# A minibinder for ribosomal protein uL11

The target was large ribosomal subunit protein uL11 from Pseudomonadota.

Target sequence: MAKKIAGYVKLQVPAGDAKPAPPIGPALGQRGLNIMEFCKAFNAKTAQMEKGTPIPVVITAYADRSFTFEMKLPPVSYFLKKASGIQSGAKTTGRGFIGKVTKAQVREIAEKKLPDLNCQSVDAAATMIEGSARSMGLQVVE

Starting binder: ERRPLFRFRIERDGRTYTGYLYFERFDDGLGVVEVRIVSPDGREKPIFAVFPYDPEEVRTDEDLRRFARRDVFDRIEEAVRRILDR

Co-folded model of the target and the binder:
């Protein structure tokens, strides 16, 4: 007999550092899911990643309180912040930008993120990522 | 370097997907299942699930295969088919 889905929990969880504290504990606890089982499994599967990397997680809760989860790639903003973190040492650019990224960096991020994006090509993904960079206040340079 | 516990195939919309199921055991009887679904174009879609198991019943790889066939696979296969429908 197929299990009925009771709902979904969407969280952003730091790699290697999932804890039963908020927001994870209350989010899973509200649905009766075993918080410690999730934390242990997530930390084991992200042990080789840079600790603290923000990982979007979609948890599917079932009526019998079992669950599955999917881990997505870190958000585009995480990759953009890392790329721009190799900066001149200024807090702002003096033009209202908070930093810079190159088109080469954008393309590299596009290649990494493509599996999570609803895009059929790296070029389309790169265009979307340039838009995201501008929305964050980053200057896209050559 | 890890090896899958077993492989399986899913036919959907005229395409064949290959699934690889991995099972990691912890000392406290917690099992973590990872399933990698590879589409014909090489993209992977990993899914994870947690299954308690009896460490005294499941000692060898063959024990684990029996446990997985009996208690794990149908649950995972359903979850995989749902994700492929998205």
């Amino acid at each position: 007999m197929a299990k009925k889905i009771a709902g979904y929990v969407k969280l952003q969880v730091p790699a290697g550092d999932a804890k039963p504290a908020p927001p994870i504990g209350p989010a899973l606890g509200q649905r009766g899911l075993n918080i410690m089982e999730f934390c242990k499994a997530f930390n084991a599967k992200t042990a080789q990643m840079e600790k603290g990397t923000p990982i979007p997680v979609v948890i599917t809760a079932y009526a019998d309180r079992s669950f599955t989860f999917e881990m997505k790639l870190p958000p585009v903003s995480y990759f953009l912040k890392k790329a721009s973190g190799i900066q001149s040492g200024a807090k702002t650019t003096g033009r209202g930008f908070i930093g810079k990224v190159t088109k080469a960096q954008v393309r590299e991020i596009a290649e990494k993120k493509l599996p999570d994006l609803n895009c059929q090509s790296v070029d389309a993904a790169a265009t979307m990522i340039e838009g995201s960079a501008r929305s964050m206040g980053l200057q896209v340079v050559e | 370097e890890r090896r899958p516990l077993f492989r399986f195939r899913i036919e959907r919309d005229g395409r064949t997907y290959t699934g690889y199921l991995y099972f990691e055991r912890f000392d406290d009887g917690l099992g973590v299942v990872e399933v990698r679904i590879v589409s014909p174009d090489g993209r992977e879609k990993p899914i994870f699930a947690v299954f308690p198991y009896d460490p005294e019943e499941v000692r060898t790889d063959e024990d684990l295969r029996r446990f997985a066939r009996r208690d794990v696979f149908d649950r995972i296969e359903e979850a995989v088919r749902r994700i492929l429908d998205r």

All structures and binding effects here were computed, and none was measured in an experiment.

## The binder's sheet and C-terminal end

Round 1 tried L30M/R82K/R86Q, which was predicted to bind more weakly than the starting design. On strand 3, M30 lay against target E37 and K40 as leucine had. In the helix, K82 traded arginine's contacts with target I5 and Y62 for a hydrogen bond to target Y8, while Q86 gave up the terminal salt bridge to target E70. Losing that charge pair may have mattered, though no swap was isolated. The starting design remained the reference.

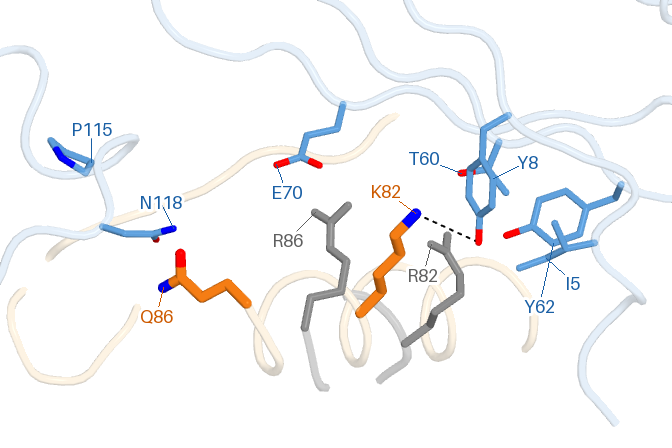
R82K and R86Q near target I5, Y8, Y62 and E70, with old side chains gray, new ones orange and target residues blue. Dashes in these pictures mark polar contacts in a single prediction; only those that persist from model to model count as bonds in the text.

In round 2, V32N/P46R/F48M ranked far lower and could not be placed reliably on the target. V32 on strand 3 had packed against target A41 and K45. F48 on strand 4 had covered target K45, F69 and M71, while P46 only grazed target E70. A polar amide and the loss of an aromatic ring plausibly suited this largely nonpolar patch poorly.

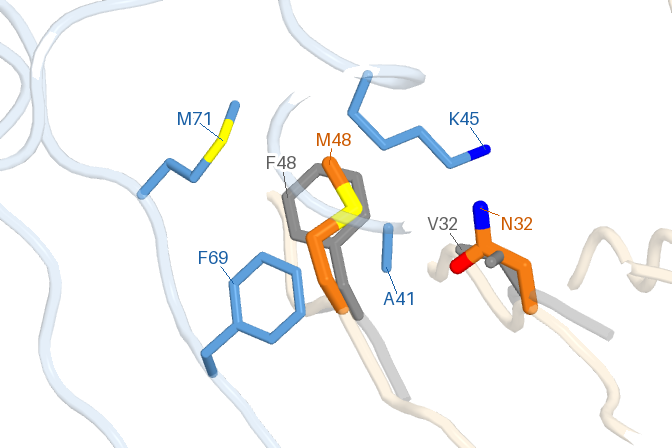
F48M and V32N with target A41, K45, F69 and M71.

With E34Y alone in round 3, predicted affinity decreased sharply, and no dependable complex emerged. Binder E34, on strand 3, had formed a salt bridge with target K45. Tyrosine removed the charge and added bulk, either of which could have been responsible.

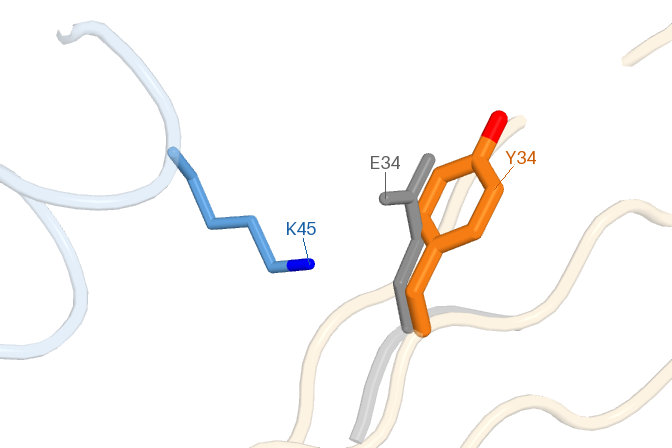
E34Y beside target K45.

Round 4 made the swap F26V on strand 2, and the modelled interface improved. Phenylalanine had touched target K40 and A44, whereas valine touched only A44. Binder D27 took over from D28 as the salt-bridge partner of target K40, and binder I47 reached target T68. The smaller, strand-favoring residue may have let the sheet settle better against the target helix. This became the reference.

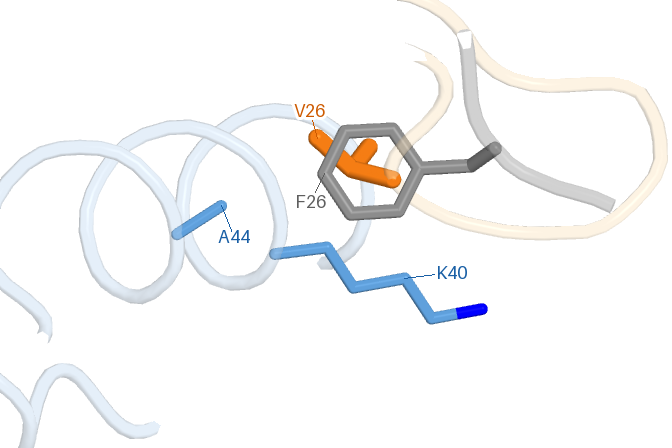
F26V with target K40 and A44.

## Strand 4 and its neighbors

K45R/F48Y, both on the binder's strand 4, increased predicted affinity in round 5. Binder K45 had lacked a lasting partner, but arginine formed a salt bridge with target D116. Y48 preserved the ring's packing on target K45, F69 and M71, along with the backbone hydrogen bond to F69. The new charge pair was a possible source of the gain, although the swaps were not separated. Both were carried forward.

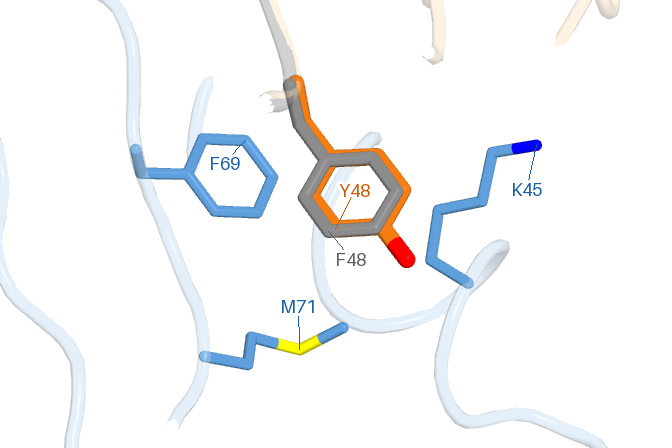
F48Y against target K45, F69 and M71.

Round 6, E24M/V26L on strand 2, ranked level with the reference. M24 replaced a salt bridge to target K45 with packing on target A44 and K45. L26 reached target K40 as well as A44, and the bridge to K40 passed back from binder D27 to D28. Added packing may have offset the lost charge pair. Neither swap was kept.

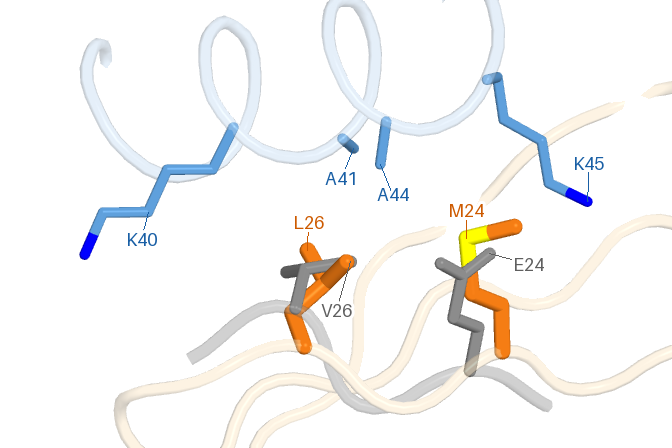
V26L and E24M near target K40, A41, A44 and K45.

The P52Q/I83V variant of round 7 was predicted to bind more tightly. On strand 4, P52 had only brushed target E37, while glutamine, with an amide to donate, hydrogen-bonded to it. Binder V50 also gained contact with target A41. In the helix, V83 skimmed target E70 where isoleucine had made no steady contact. The hydrogen bond seemed the likelier contributor, and the pair entered the reference together.

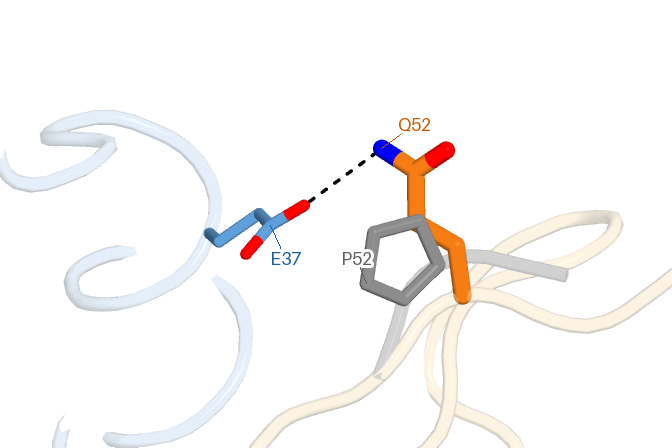
P52Q beside target E37.

In round 8, L30Y/Y48V/V50F ranked far lower, leaving the binding pose uncertain. It stripped away the ring that covered target K45, F69 and M71. It also put large rings where L30 had met target E37 and K40 and where V50 had met target E37, A41 and F67. A gap in one place and crowding in the others could explain the result.

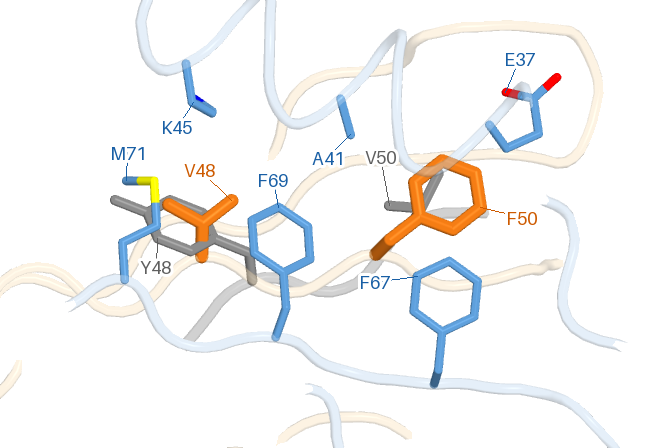
Y48V and V50F with target E37, A41, K45, F67, F69 and M71.

## The binder's helix and the adjoining sheet

Round 9 tested A79F in the helix, and the modelled interface deteriorated. Alanine had rested on target T68, but phenylalanine made only a glancing contact with target Y62. Binder V50 lost target A41, and binder R86 lost its salt bridge to target E70. In these surroundings, the ring apparently disturbed the fit without finding a good seat.

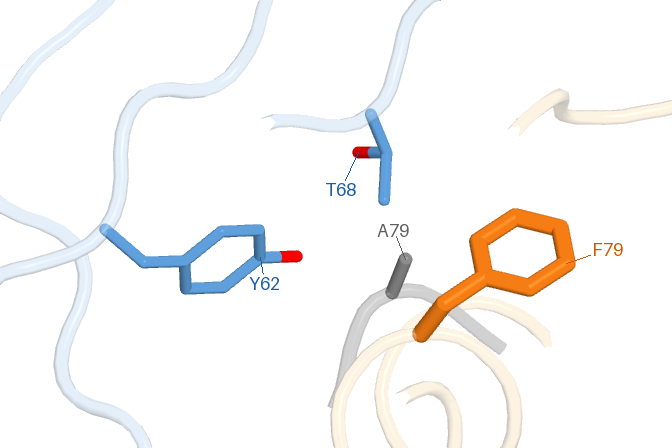
A79F near target Y62 and T68.

V50P/R75I left predicted affinity essentially unchanged in round 10. Proline kept valine's packing on target E37 and F67 but not A41. In the helix, I75 dropped arginine's faint contacts with target Y62, S66 and T68, while binder R82 gained a hydrogen bond to T68 and packing on target E70. These shifts seemed to balance, and the reference stood.

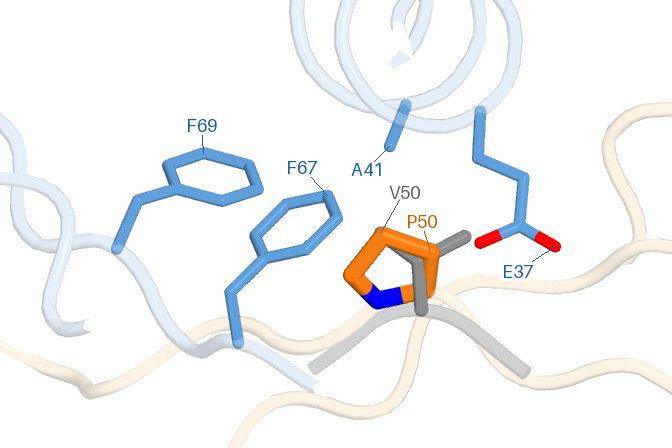
V50P with target E37, A41, F67 and F69.

A79K, in round 11, was predicted to bind more weakly. In place of alanine's packing on target T68, lysine made a salt bridge with target E70 and a hydrogen bond to target T60. Binder R82 lost its own hydrogen bond to T60. The lysine may have competed with its neighbor, so that its new polar contacts brought no net benefit.

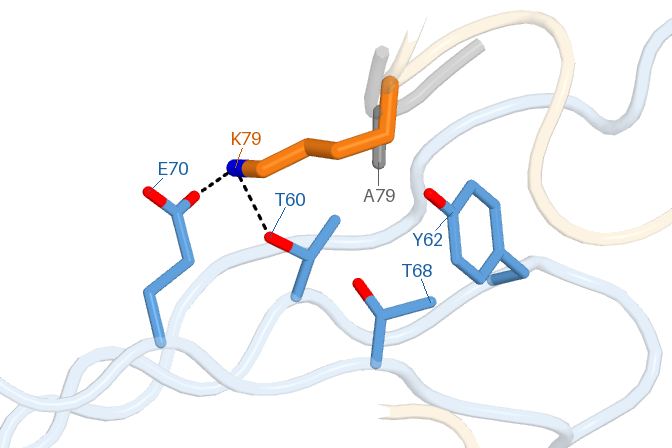
A79K among target T60, Y62, T68 and E70.

## The sheet facing the target helix

With V26I/L30N in round 12, the modelled interface deteriorated markedly. I26 shifted from target A44 to K40 and A41. N30 lost leucine's hold on target E37 and K40, and binder V50 came away from target A41 and F67. Asparagine was probably too short and polar to lie along the carbon stems of those charged residues, though I26 may have contributed.

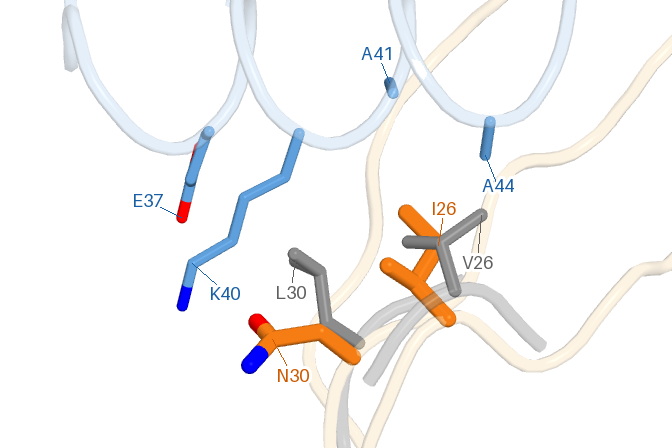
V26I and L30N with target E37, K40, A41 and A44.

Round 13, L30K/I47T, ranked far lower and yielded no trustworthy pose. L30 had packed on target E37 and K40, and I47, on strand 4, on target T68. Both swaps made a hydrophobic contact residue more polar, which may have loosened the sheet on both sides.

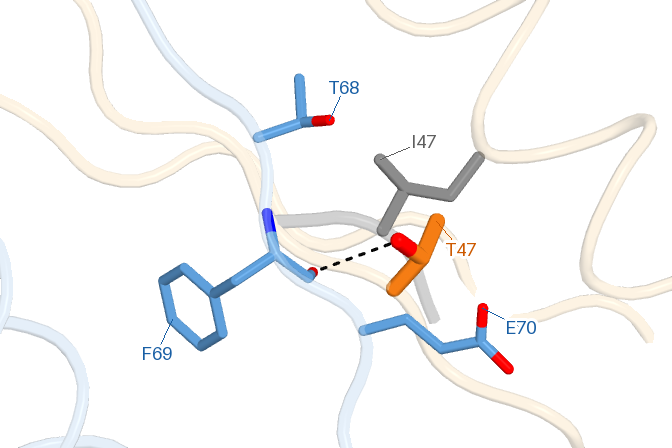
I47T near target T68, F69 and E70.

## The binder's helix and the target's N-terminus

Predicted affinity increased in round 14 with V50P/A79Y/R82A. Where alanine had touched only target T68, Y79 packed on target K3, Y62, S66 and T68 and hydrogen-bonded to S66. A82 gave up arginine's hydrogen bond to target T60 but sat against target K3 and I5. Binder E78 gained a backbone hydrogen bond and a salt bridge with K3, and binder V26 reached target K40. P50 again held target E37 and F67 without A41.

The contrast with A79F suggested that the tyrosine hydroxyl, the room freed at position 82, or both helped a ring fit here. All three swaps joined the reference.

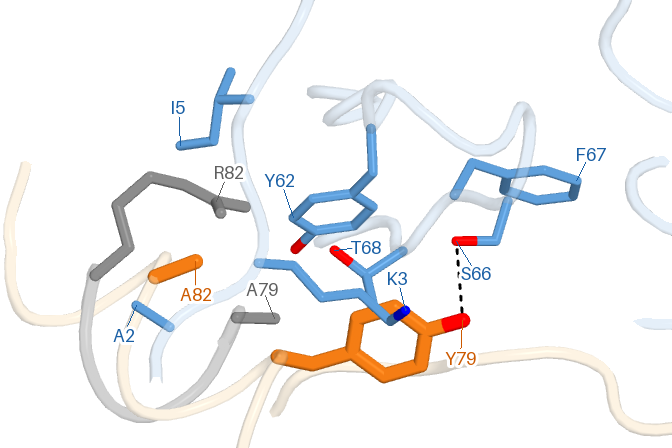
R82A and A79Y near target K3, I5, Y62, S66 and T68, with the old binder laid onto the new pose.

## Strands 2 to 4

In round 15, V26D ranked far lower, with no well-defined placement on the target. Valine had packed on target K40 and A44. Although aspartate might seem a match for the lysine, binder D27 already paired with it. Position 26 appeared to need nonpolar surface, and aspartate is also a poor strand former.

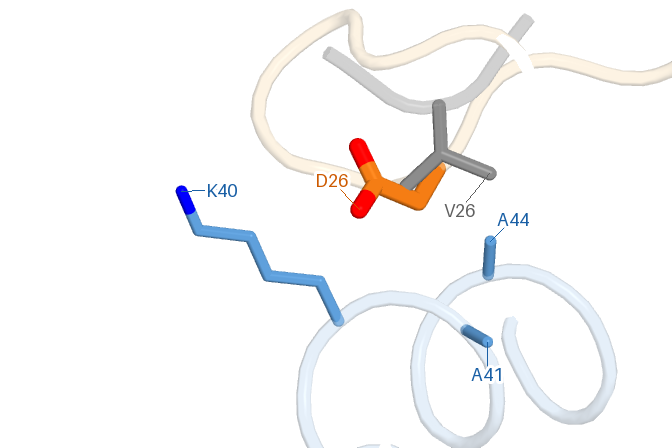
V26D near target K40, A41 and A44, with the variant laid onto the earlier design's pose.

L30R/R75I was predicted to bind more weakly in round 16. R30 retained leucine's packing on target E37 and K40 and added a salt bridge to E37. I75 met target K3 and Y62, where arginine had had no stable contact. However, binder E78 lost its backbone hydrogen bond to K3, and binder D27 and I47 lost packing on target K40 and E70, respectively. These losses may have outweighed the gains.

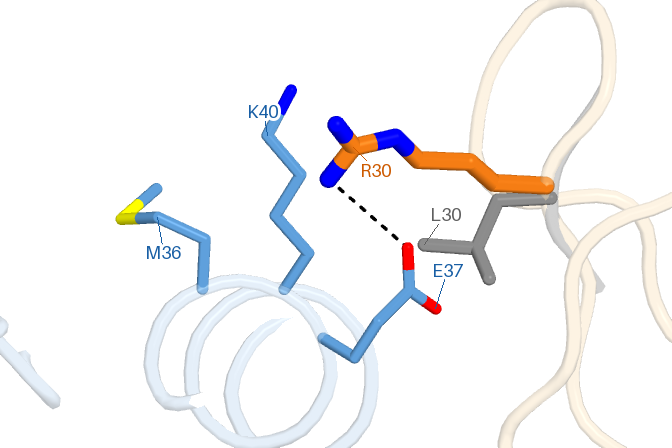
L30R with target M36, E37 and K40.

Round 17, I47L, left the modelled interface about as good as before. Leucine kept isoleucine's packing on target E70 and also touched target T68. Either hydrophobic shape seemed acceptable, and isoleucine stayed.

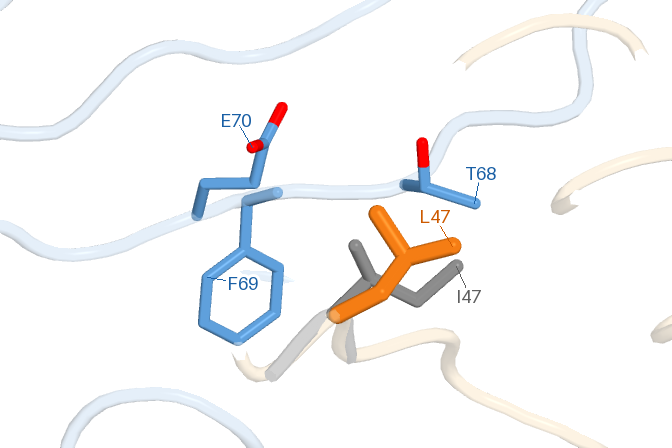
I47L with target T68, F69 and E70.

L30R/P46V/E77R ranked alongside the reference in round 18 and was not adopted. R30 again bridged to target E37, but its charge lay close to that of target K40, and binder D27 lost its packing there. V46, like proline, only skirted the target's strand, and helix position 77 stayed clear of the target. Attraction and repulsion at R30 may have roughly cancelled.

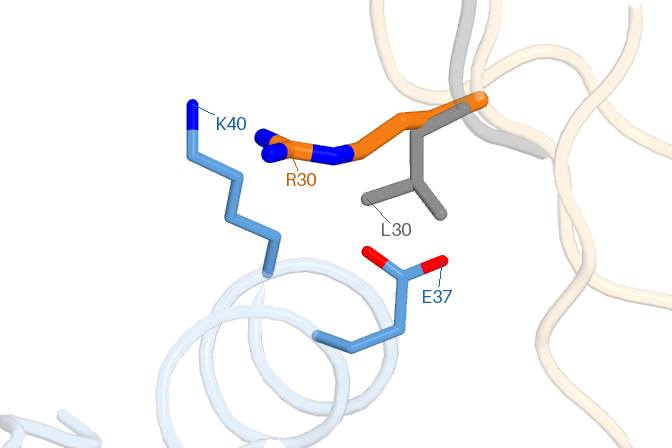
L30R with target E37 and K40.

## What uL11 asks of a binder

The best design came from round 14 and ranked far higher than the start, with a confidently predicted interface. It carried F26V/K45R/F48Y/V50P/P52Q/A79Y/R82A/I83V.

Final binder: ERRPLFRFRIERDGRTYTGYLYFERVDDGLGVVEVRIVSPDGRERPIYAPFQYDPEEVRTDEDLRRFARRDVFDRIEEYVRAVLDR

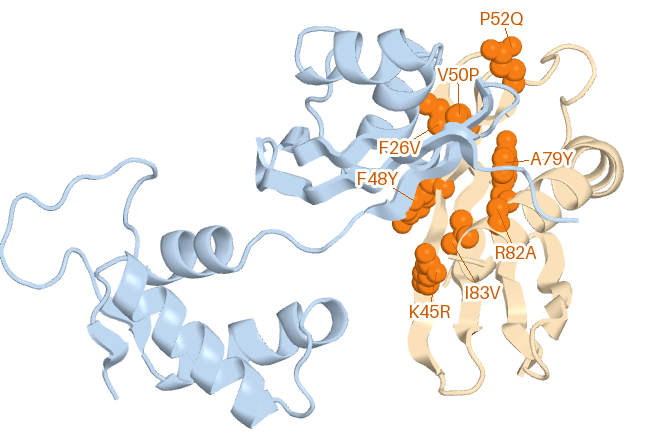
The final complex, with the target pale blue, the binder pale orange and side chains that differ from the start as orange spheres.

The predictions favored nonpolar side chains against the target helix: valine rather than phenylalanine at binder position 26, leucine at 30 and valine at 32. Polar partners surrounded them, with binder D27 pairing with target K40, E24 and E34 with target K45, and Q52 with target E37.

Along the target's strand, the favored designs kept an aromatic residue at 48, backbone-bonded to target F69, with a hydrophobic residue at 47 and compact valine or proline at 50. Binder R45 and R86 both paired with target E70 in the final model. In the helix, the predictions favored Y79 together with a small residue at 82, letting E78 lie against target K3.

The swaps to avoid, on these predictions, were aspartate at 26, tyrosine at 34, and phenylalanine or lysine at 79 while R82 remained. Asparagine at 30 or 32, lysine at 30 and loss of the ring at 48 also appeared in much lower-ranked designs, though only alongside other swaps.